The target is a DUF3757 domain-containing protein from Paraburkholderia.

Target sequence: MKKSILIFHIAVSASWYASAETLERCPVISEISKEGIWYTATAVPNDAEGMWLGVAPDDDDRIKRFTSATFYPAKDSDSGPPALVNCSYELRNGRHADLRFVPRPPRPTLGVDESMWRRKNGPYGRSYYECTAVAGSGCSFYLARRSNKP

Starting minibinder: MIEIELTNEELIEVAREILKYFEENGVPPEEKVNHKIVTALLREAENGKEFDAKLIIDDDGNLYIERKYKKR

This is the structural model for those sequences.
Amino acid sequence: MKKSILIFHIAVSASWYASAETLERCPVISEISKEGIWYTATAVPNDAEGMWLGVAPDDDDRIKRFTSATFYPAKDSDSGPPALVNCSYELRNGRHADLRFVPRPPRPTLGVDESMWRRKNGPYGRSYYECTAVAGSGCSFYLARRSNKP
Amino acid sequence: MIEIELTNEELIEVAREILKYFEENGVPPEEKVNHKIVTALLREAENGKEFDAKLIIDDDGNLYIERKYKKR
């Protein structure tokens, strides 16, 4: 049995470096596929940045409409919980499908424009942000990756 | 940052540990979608289904799924 998985942090000791930022958004309905129990979409517009993943309910149906996006900011530590983005869709039968943005490694920094997302307080005092729009294309967030050199 | 690609057996073990953690500590609102995803991954792995995606855990314990480019 192999039991030695070496896990270590790569320490970043540079003073600072440029970050590449892109905008990503919730997929619109036509961009979502279903394979078995999985709702999937590639990242939009930059499909190399990751994917969207959700689990269909046992009693599933076709997606009726986008309802909202939710952004949970990262804690203030590099080793703490990452930022999380969900996109929520109502199904024709009234159930919901939630898709989670799954970035490609290594983990990017995610953020939202607070003028476009409404801040809310969660049940444990943790702030989160919500975006409502007619379609997922109206809920954008920033994705930034650290770059050591150009 | 070091990322480790899991075999199906390692995925089952990791998924079970994650779900045990949630059972013992509860599922906070921000983790509800992850909880559903991990639950579904475990169920499919236990049923012998092979994923057409890589499952990756980073050095902070965060679960990632990297789907191969199959369609565009």

Nothing here has been measured: every structure and every effect on binding is a model's prediction.

## Step 1: A15L and K49I

The binder changes from A to L at position 15, in helix 1, and from K to I at position 49, in a loop. Neither original residue consistently touches the target. With these edits, predicted binding improves, and this becomes the current lead.

The new side chains make no stable target contact either, but binder D58 gains a hydrogen bond to the backbone of target R107. The benefit may be indirect, and neither edit can claim it alone.

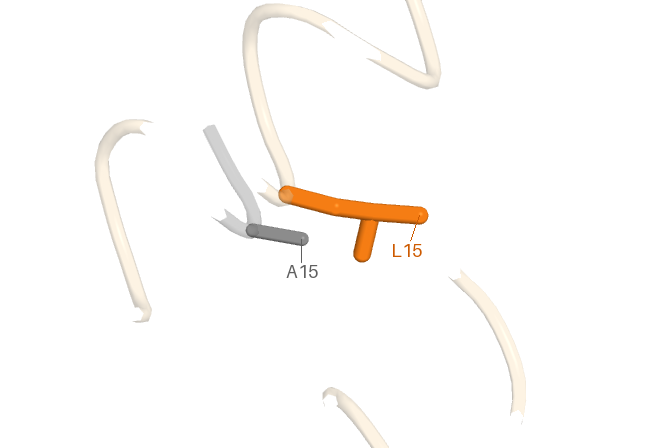
A to L at position 15, old side chain gray and new orange, with no target residue (blue in other close-ups) near enough to draw. Each close-up shows one of several predicted models, with close polar atoms joined by dashes; some don't hold up in repeat predictions, and the text doesn't count them.

## Step 2: I37M

Next comes I to M at position 37, in helix 2, where isoleucine rests against target W38 and L53. Per the model, this probably lowers affinity sharply.

No reliable binding arrangement emerges. Methionine is also hydrophobic, so the patch may need isoleucine's compact, branched shape.

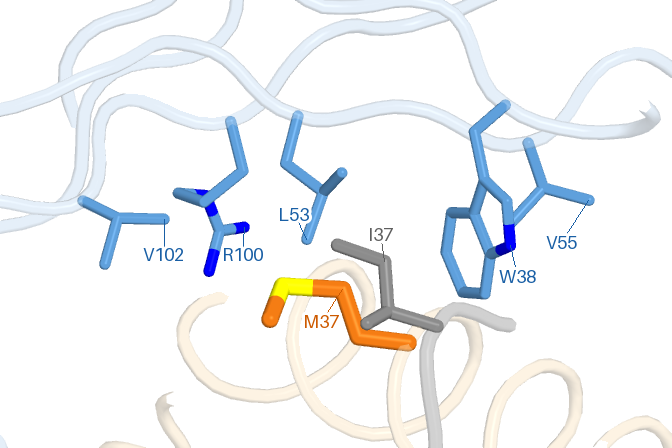
I to M at position 37, overlaid on the earlier pose, with target W38, L53 and V55.

## Step 3: E44I

The edit is E to I at position 44, in helix 2. The glutamate lies against target I37 and W38 and hydrogen-bonds to the latter. Placed in the current lead, it seems highly unfavorable to predicted binding.

The model cannot place this binder with confidence. Isoleucine's side chain cannot accept a hydrogen bond, which may be what W38 requires here.

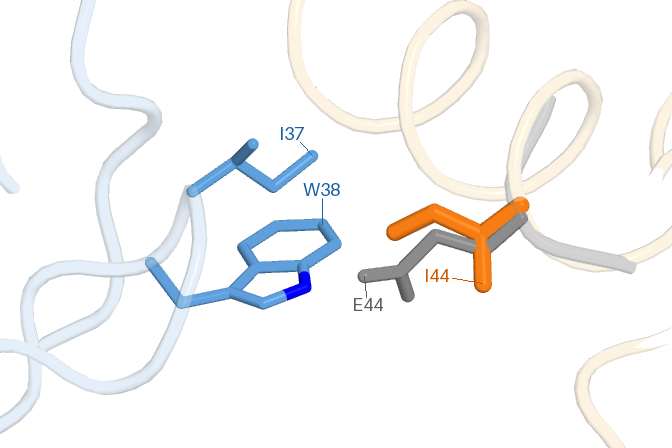
E to I at position 44, overlaid on the earlier pose, with target I37 and W38.

## Step 4: N62V

Here it is N to V at position 62, in strand 3, where asparagine touches target R107. Predicted affinity improves over the current lead, and the edit is kept.

Valine holds that contact and adds target P82, while binder D60 also settles against R107. A small nonpolar side chain plausibly suits the proline ring, and valine favors strands.

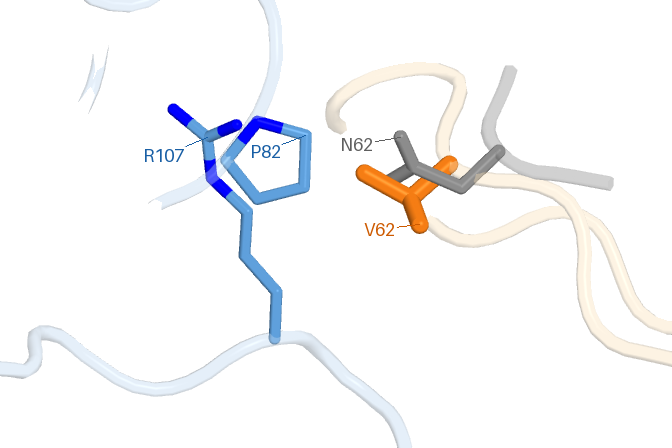
N to V at position 62, with target P82 and R107.

## Step 5: E30Y

This step makes E to Y at position 30, in helix 2. The glutamate sits against target Y72 and L84, with a backbone hydrogen bond to R100 and a salt bridge to R126. With tyrosine, predicted binding weakens greatly.

There is no trustworthy pose to inspect. Trading a flexible acid for a rigid ring may spoil both fit and charge pairing.

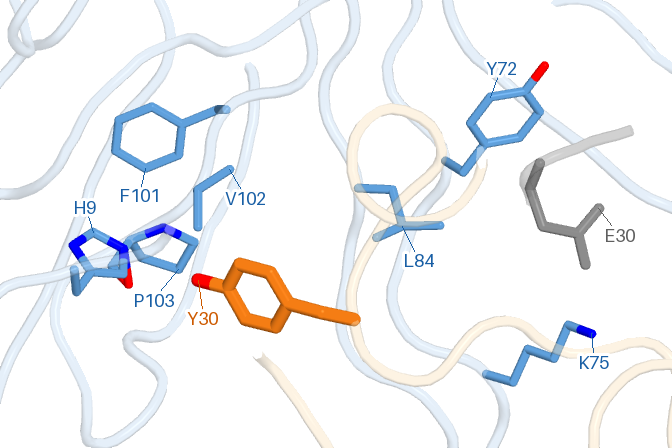
E to Y at position 30, overlaid on the earlier pose, with target Y72, K75 and L84.

## Step 6: I37R

Back at the binder isoleucine facing target W38 and L53, the edit is I to R at position 37. According to the model, it probably causes a steep drop in affinity.

The binder's placement becomes uncertain. Burying a charge is costly, but since methionine also fares badly, shape likely matters too.

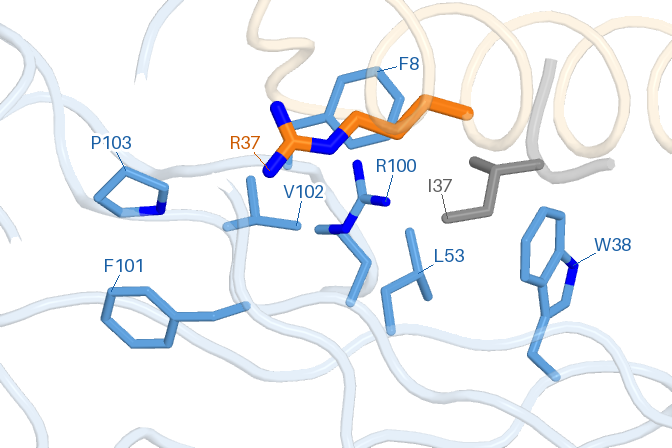
I to R at position 37, overlaid on the earlier pose, with target W38, L53 and R100.

## Step 7: M1Y

In strand 1, M to Y at position 1 replaces a residue lying across target P105 and P106. In the current lead, this appears strongly unfavorable to modelled binding.

Tyrosine keeps only P106. Binder Y64 comes against target R107, but binder D58 loses P106 and its hydrogen bond to R107, and binder V62 leaves R107. The stiff ring seems to disturb how the strands meet this target loop.

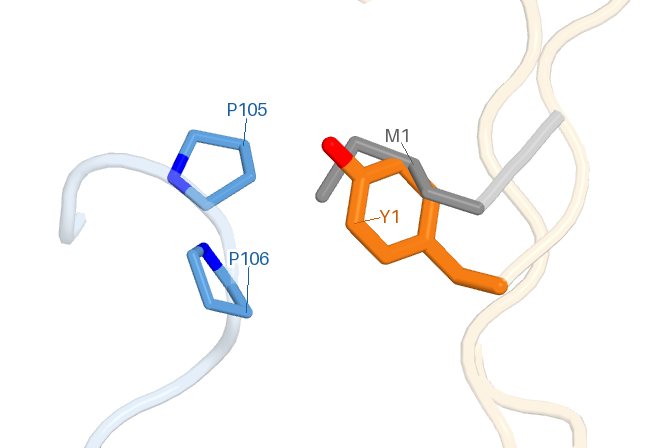
M to Y at position 1, with target P105 and P106.

## Step 8: E30W

E to W at position 30 replaces the glutamate that engages target Y72, L84, R100 and R126. Computed affinity is diminished versus the current lead.

Tryptophan retains Y72, L84 and the backbone bond to R100, and leans on target Y124 and R126. Binder P29 and R67 gain contacts, while binder D60 loses target R107. The extra packing apparently cannot repay what is lost, including the salt bridge. Why tryptophan costs less than tyrosine is unclear.

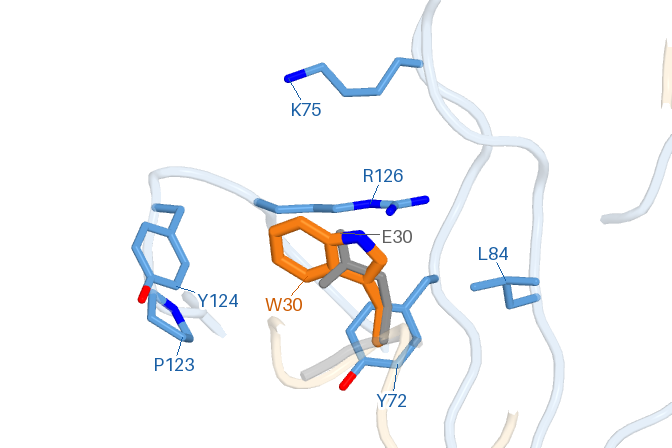
E to W at position 30, with target Y72, L84, Y124 and R126.

## Step 9: E66H and R67L

Strand 3 takes E to H at position 66 and R to L at position 67. E66 has no lasting target contact, and R67 only grazes target W38. With both edits, predicted binding weakens severely.

Neither new residue holds onto the target, the binder shifts, and its E44 stops packing against W38. The shift may explain the loss, but the edits cannot be separated.

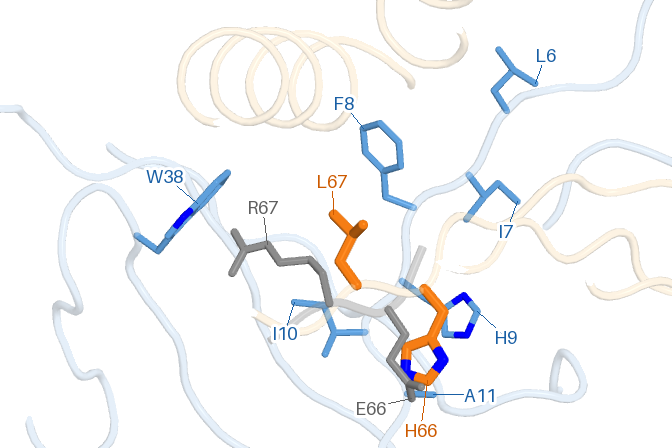
E to H at position 66 and R to L at position 67, with target L6 through A11 and W38.

## Step 10: V33A and L41D

Helix 2 takes V to A at position 33 and L to D at position 41. The valine nestles against target N86, D98 and R100, and the leucine against W38. Per the model, the pair probably lowers affinity drastically.

No dependable complex is predicted. Alanine could leave a gap, and aspartate puts charge beside an aromatic surface; either or both may be responsible.

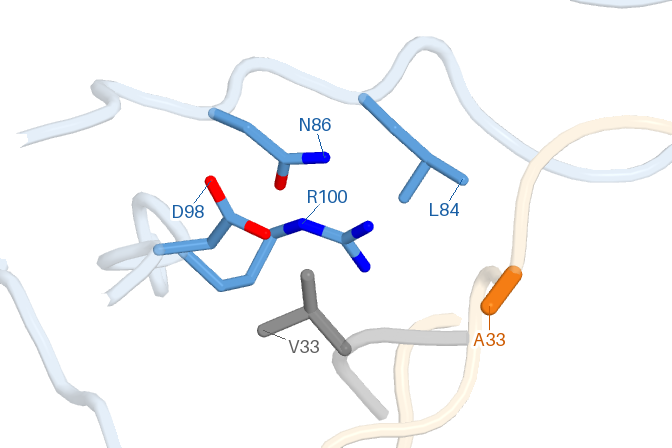
V to A at position 33, overlaid on the earlier pose, with target N86, D98 and R100.

## Step 11: N34L and I49Q

The edits are N to L at position 34 and I to Q at position 49. N34, in helix 2, hydrogen-bonds to target R100, while I49 has no regular target partner. Together they seem very unfavorable to predicted binding.

Leucine merely brushes R100, and glutamine finds no partner. Binder P29 gains target Y124, but binder M1 and D60 lose packing on target P106 and R107, respectively. The missing hydrogen bond is the natural suspect, though position 49 may contribute.

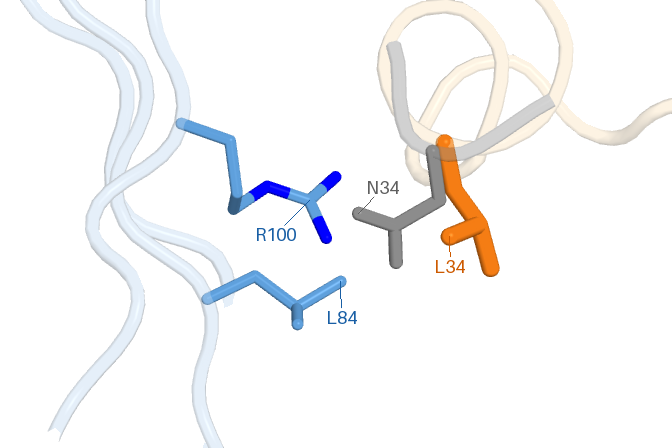
N to L at position 34, with target L84 and R100.

## Step 12: I65W

I to W at position 65 alters a strand 3 residue with no persistent target contact. Expected affinity falls far below that of the current lead.

Tryptophan just skims target L53 and V102, and the binder shifts. Its E30 gains packing on target R126, but its D58 leaves target P106, and its Y64 and Y69 lose hydrogen bonds to target R107 and W38. The added bulk probably nudges the strands out of place.

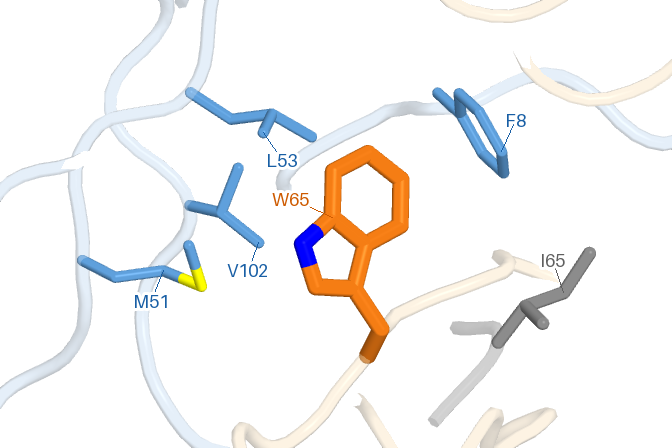
I to W at position 65, with target M51, L53 and V102.

## Step 13: R67F

R to F at position 67 replaces the strand 3 arginine that hardly reaches target W38. With phenylalanine, predicted binding improves, and the edit joins the current lead.

The ring lies against target W38 and L53. Binder I37 adds target V55, binder D60 forms a salt bridge with target R146, and binder Y69 reaches target E35, although binder E44 loses its packing on W38. An aromatic ring likely fills out this hydrophobic patch, which leucine, alongside the position 66 edit, does not engage.

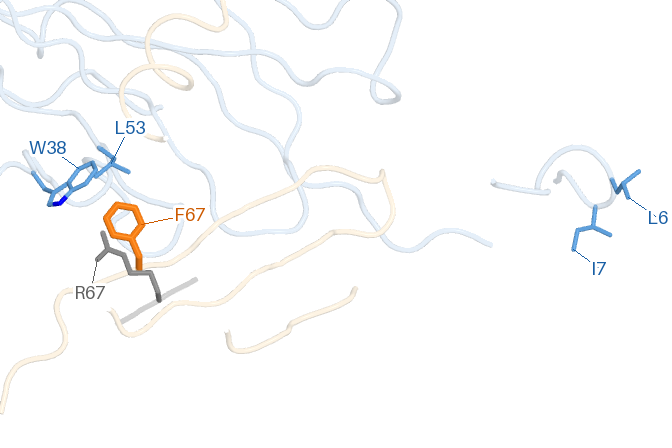
R to F at position 67, with target W38 and L53.

## Step 14: K36R and E44K

Helix 2 receives K to R at position 36 and E to K at position 44. K36 touches target V55; E44 touches target I37 and hydrogen-bonds to W38. The model suggests that these edits lower affinity substantially.

The binder docks differently. Its R36 meets target H96, hydrogen-bonds to S88 and pairs with D98, while its K44 rests on target I37 and V55. Losing the W38 hydrogen bond would fit step 3, though neither edit is isolated here.

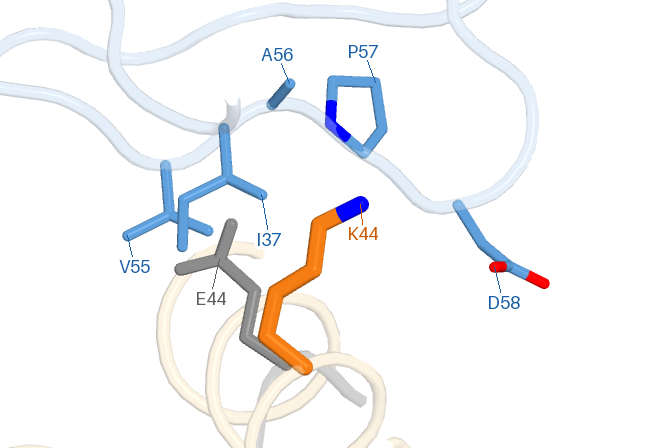
E to K at position 44, with the old binder overlaid on the new pose near target I37 and V55.

## Step 15: E30P

The edit is E to P at position 30. In the current lead, the glutamate touches target Y72 and L84 and keeps its backbone bond to R100, though the R126 salt bridge is no longer seen. Proline seems unfavorable to modelled binding.

It contacts Y72 and R126 but gives up L84 and the backbone bond. As the binder shifts, its I37 gains target R100, its V33 leaves target N86, and its Y64 loses the hydrogen bond to target R107. Glutamate's reach and flexibility may therefore matter beyond its charge.

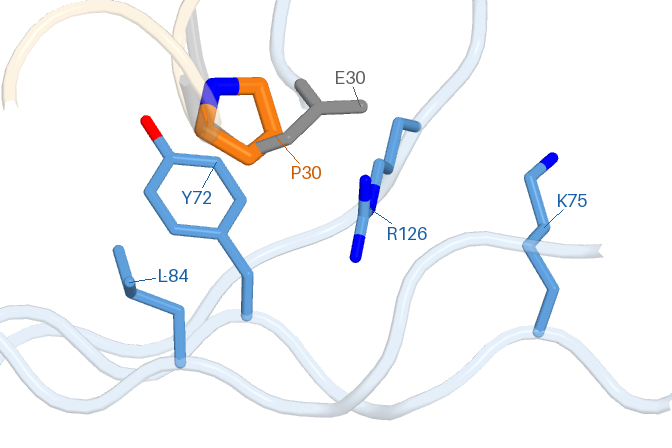
E to P at position 30, with target Y72, L84 and R126.

## Step 16: V33Y

V to Y at position 33 enlarges the residue tucked against target N86, D98 and R100. Predicted affinity is greatly diminished versus the current lead.

Tyrosine keeps R100 but leaves N86 and D98, instead touching target L53 and hydrogen-bonding to its backbone. Binder I37 loses L53, and binder E30 and M1 lose target L84 and P106. The ring probably outgrows valine's niche and crowds its neighbors.

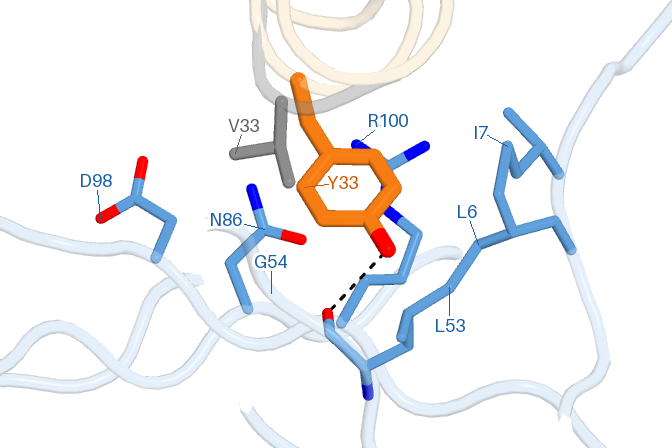
V to Y at position 33, with target L53, N86, D98 and R100.

## What the predictions favor

The best design comes from step 13 and is predicted to bind far better than the start, with a confidently modelled interface. It carries A to L at position 15, K to I at position 49, N to V at position 62 and R to F at position 67.

Final sequence: MIEIELTNEELIEVLREILKYFEENGVPPEEKVNHKIVTALLREAENGIEFDAKLIIDDDGVLYIEFKYKKR

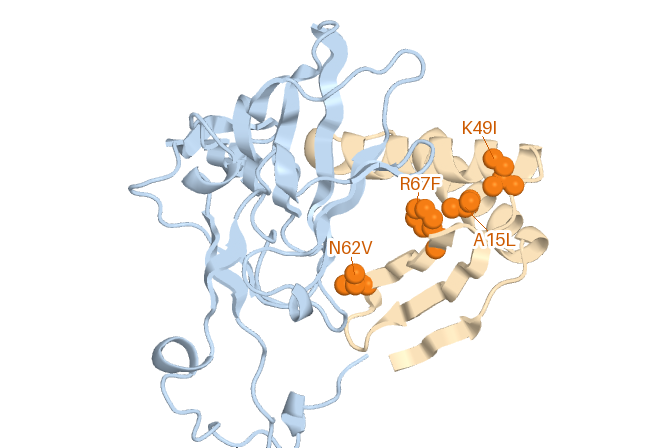
The final complex, target pale blue and binder pale orange, with side chains changed from the start as orange spheres.

The predictions favor covering the target's W38, L53 and V55 patch with well-fitted hydrophobic side chains: binder I37, A40 and L41 from helix 2, plus an aromatic ring at position 67. At its edge, binder E44 and Y69 hydrogen-bond to W38. Around target R100, they favor glutamate at binder position 30, compact valine at 33 and, less certainly, a hydrogen-bonding asparagine at 34.

The target's P105 to R107 loop is held by binder M1, I56, D58, D60, V62 and Y64. Flexible methionine at 1 and small, nonpolar valine at 62 are preferred there, while the acid at 60 pairs with target R107 and R146.

The predictions argue against longer or charged side chains at binder position 37, removing the hydrogen-bond acceptor at 44, proline at 30, and bulky rings at 1, 30, 33 or 65. New contacts appear to help when the binder stays seated and its existing hydrogen bonds survive.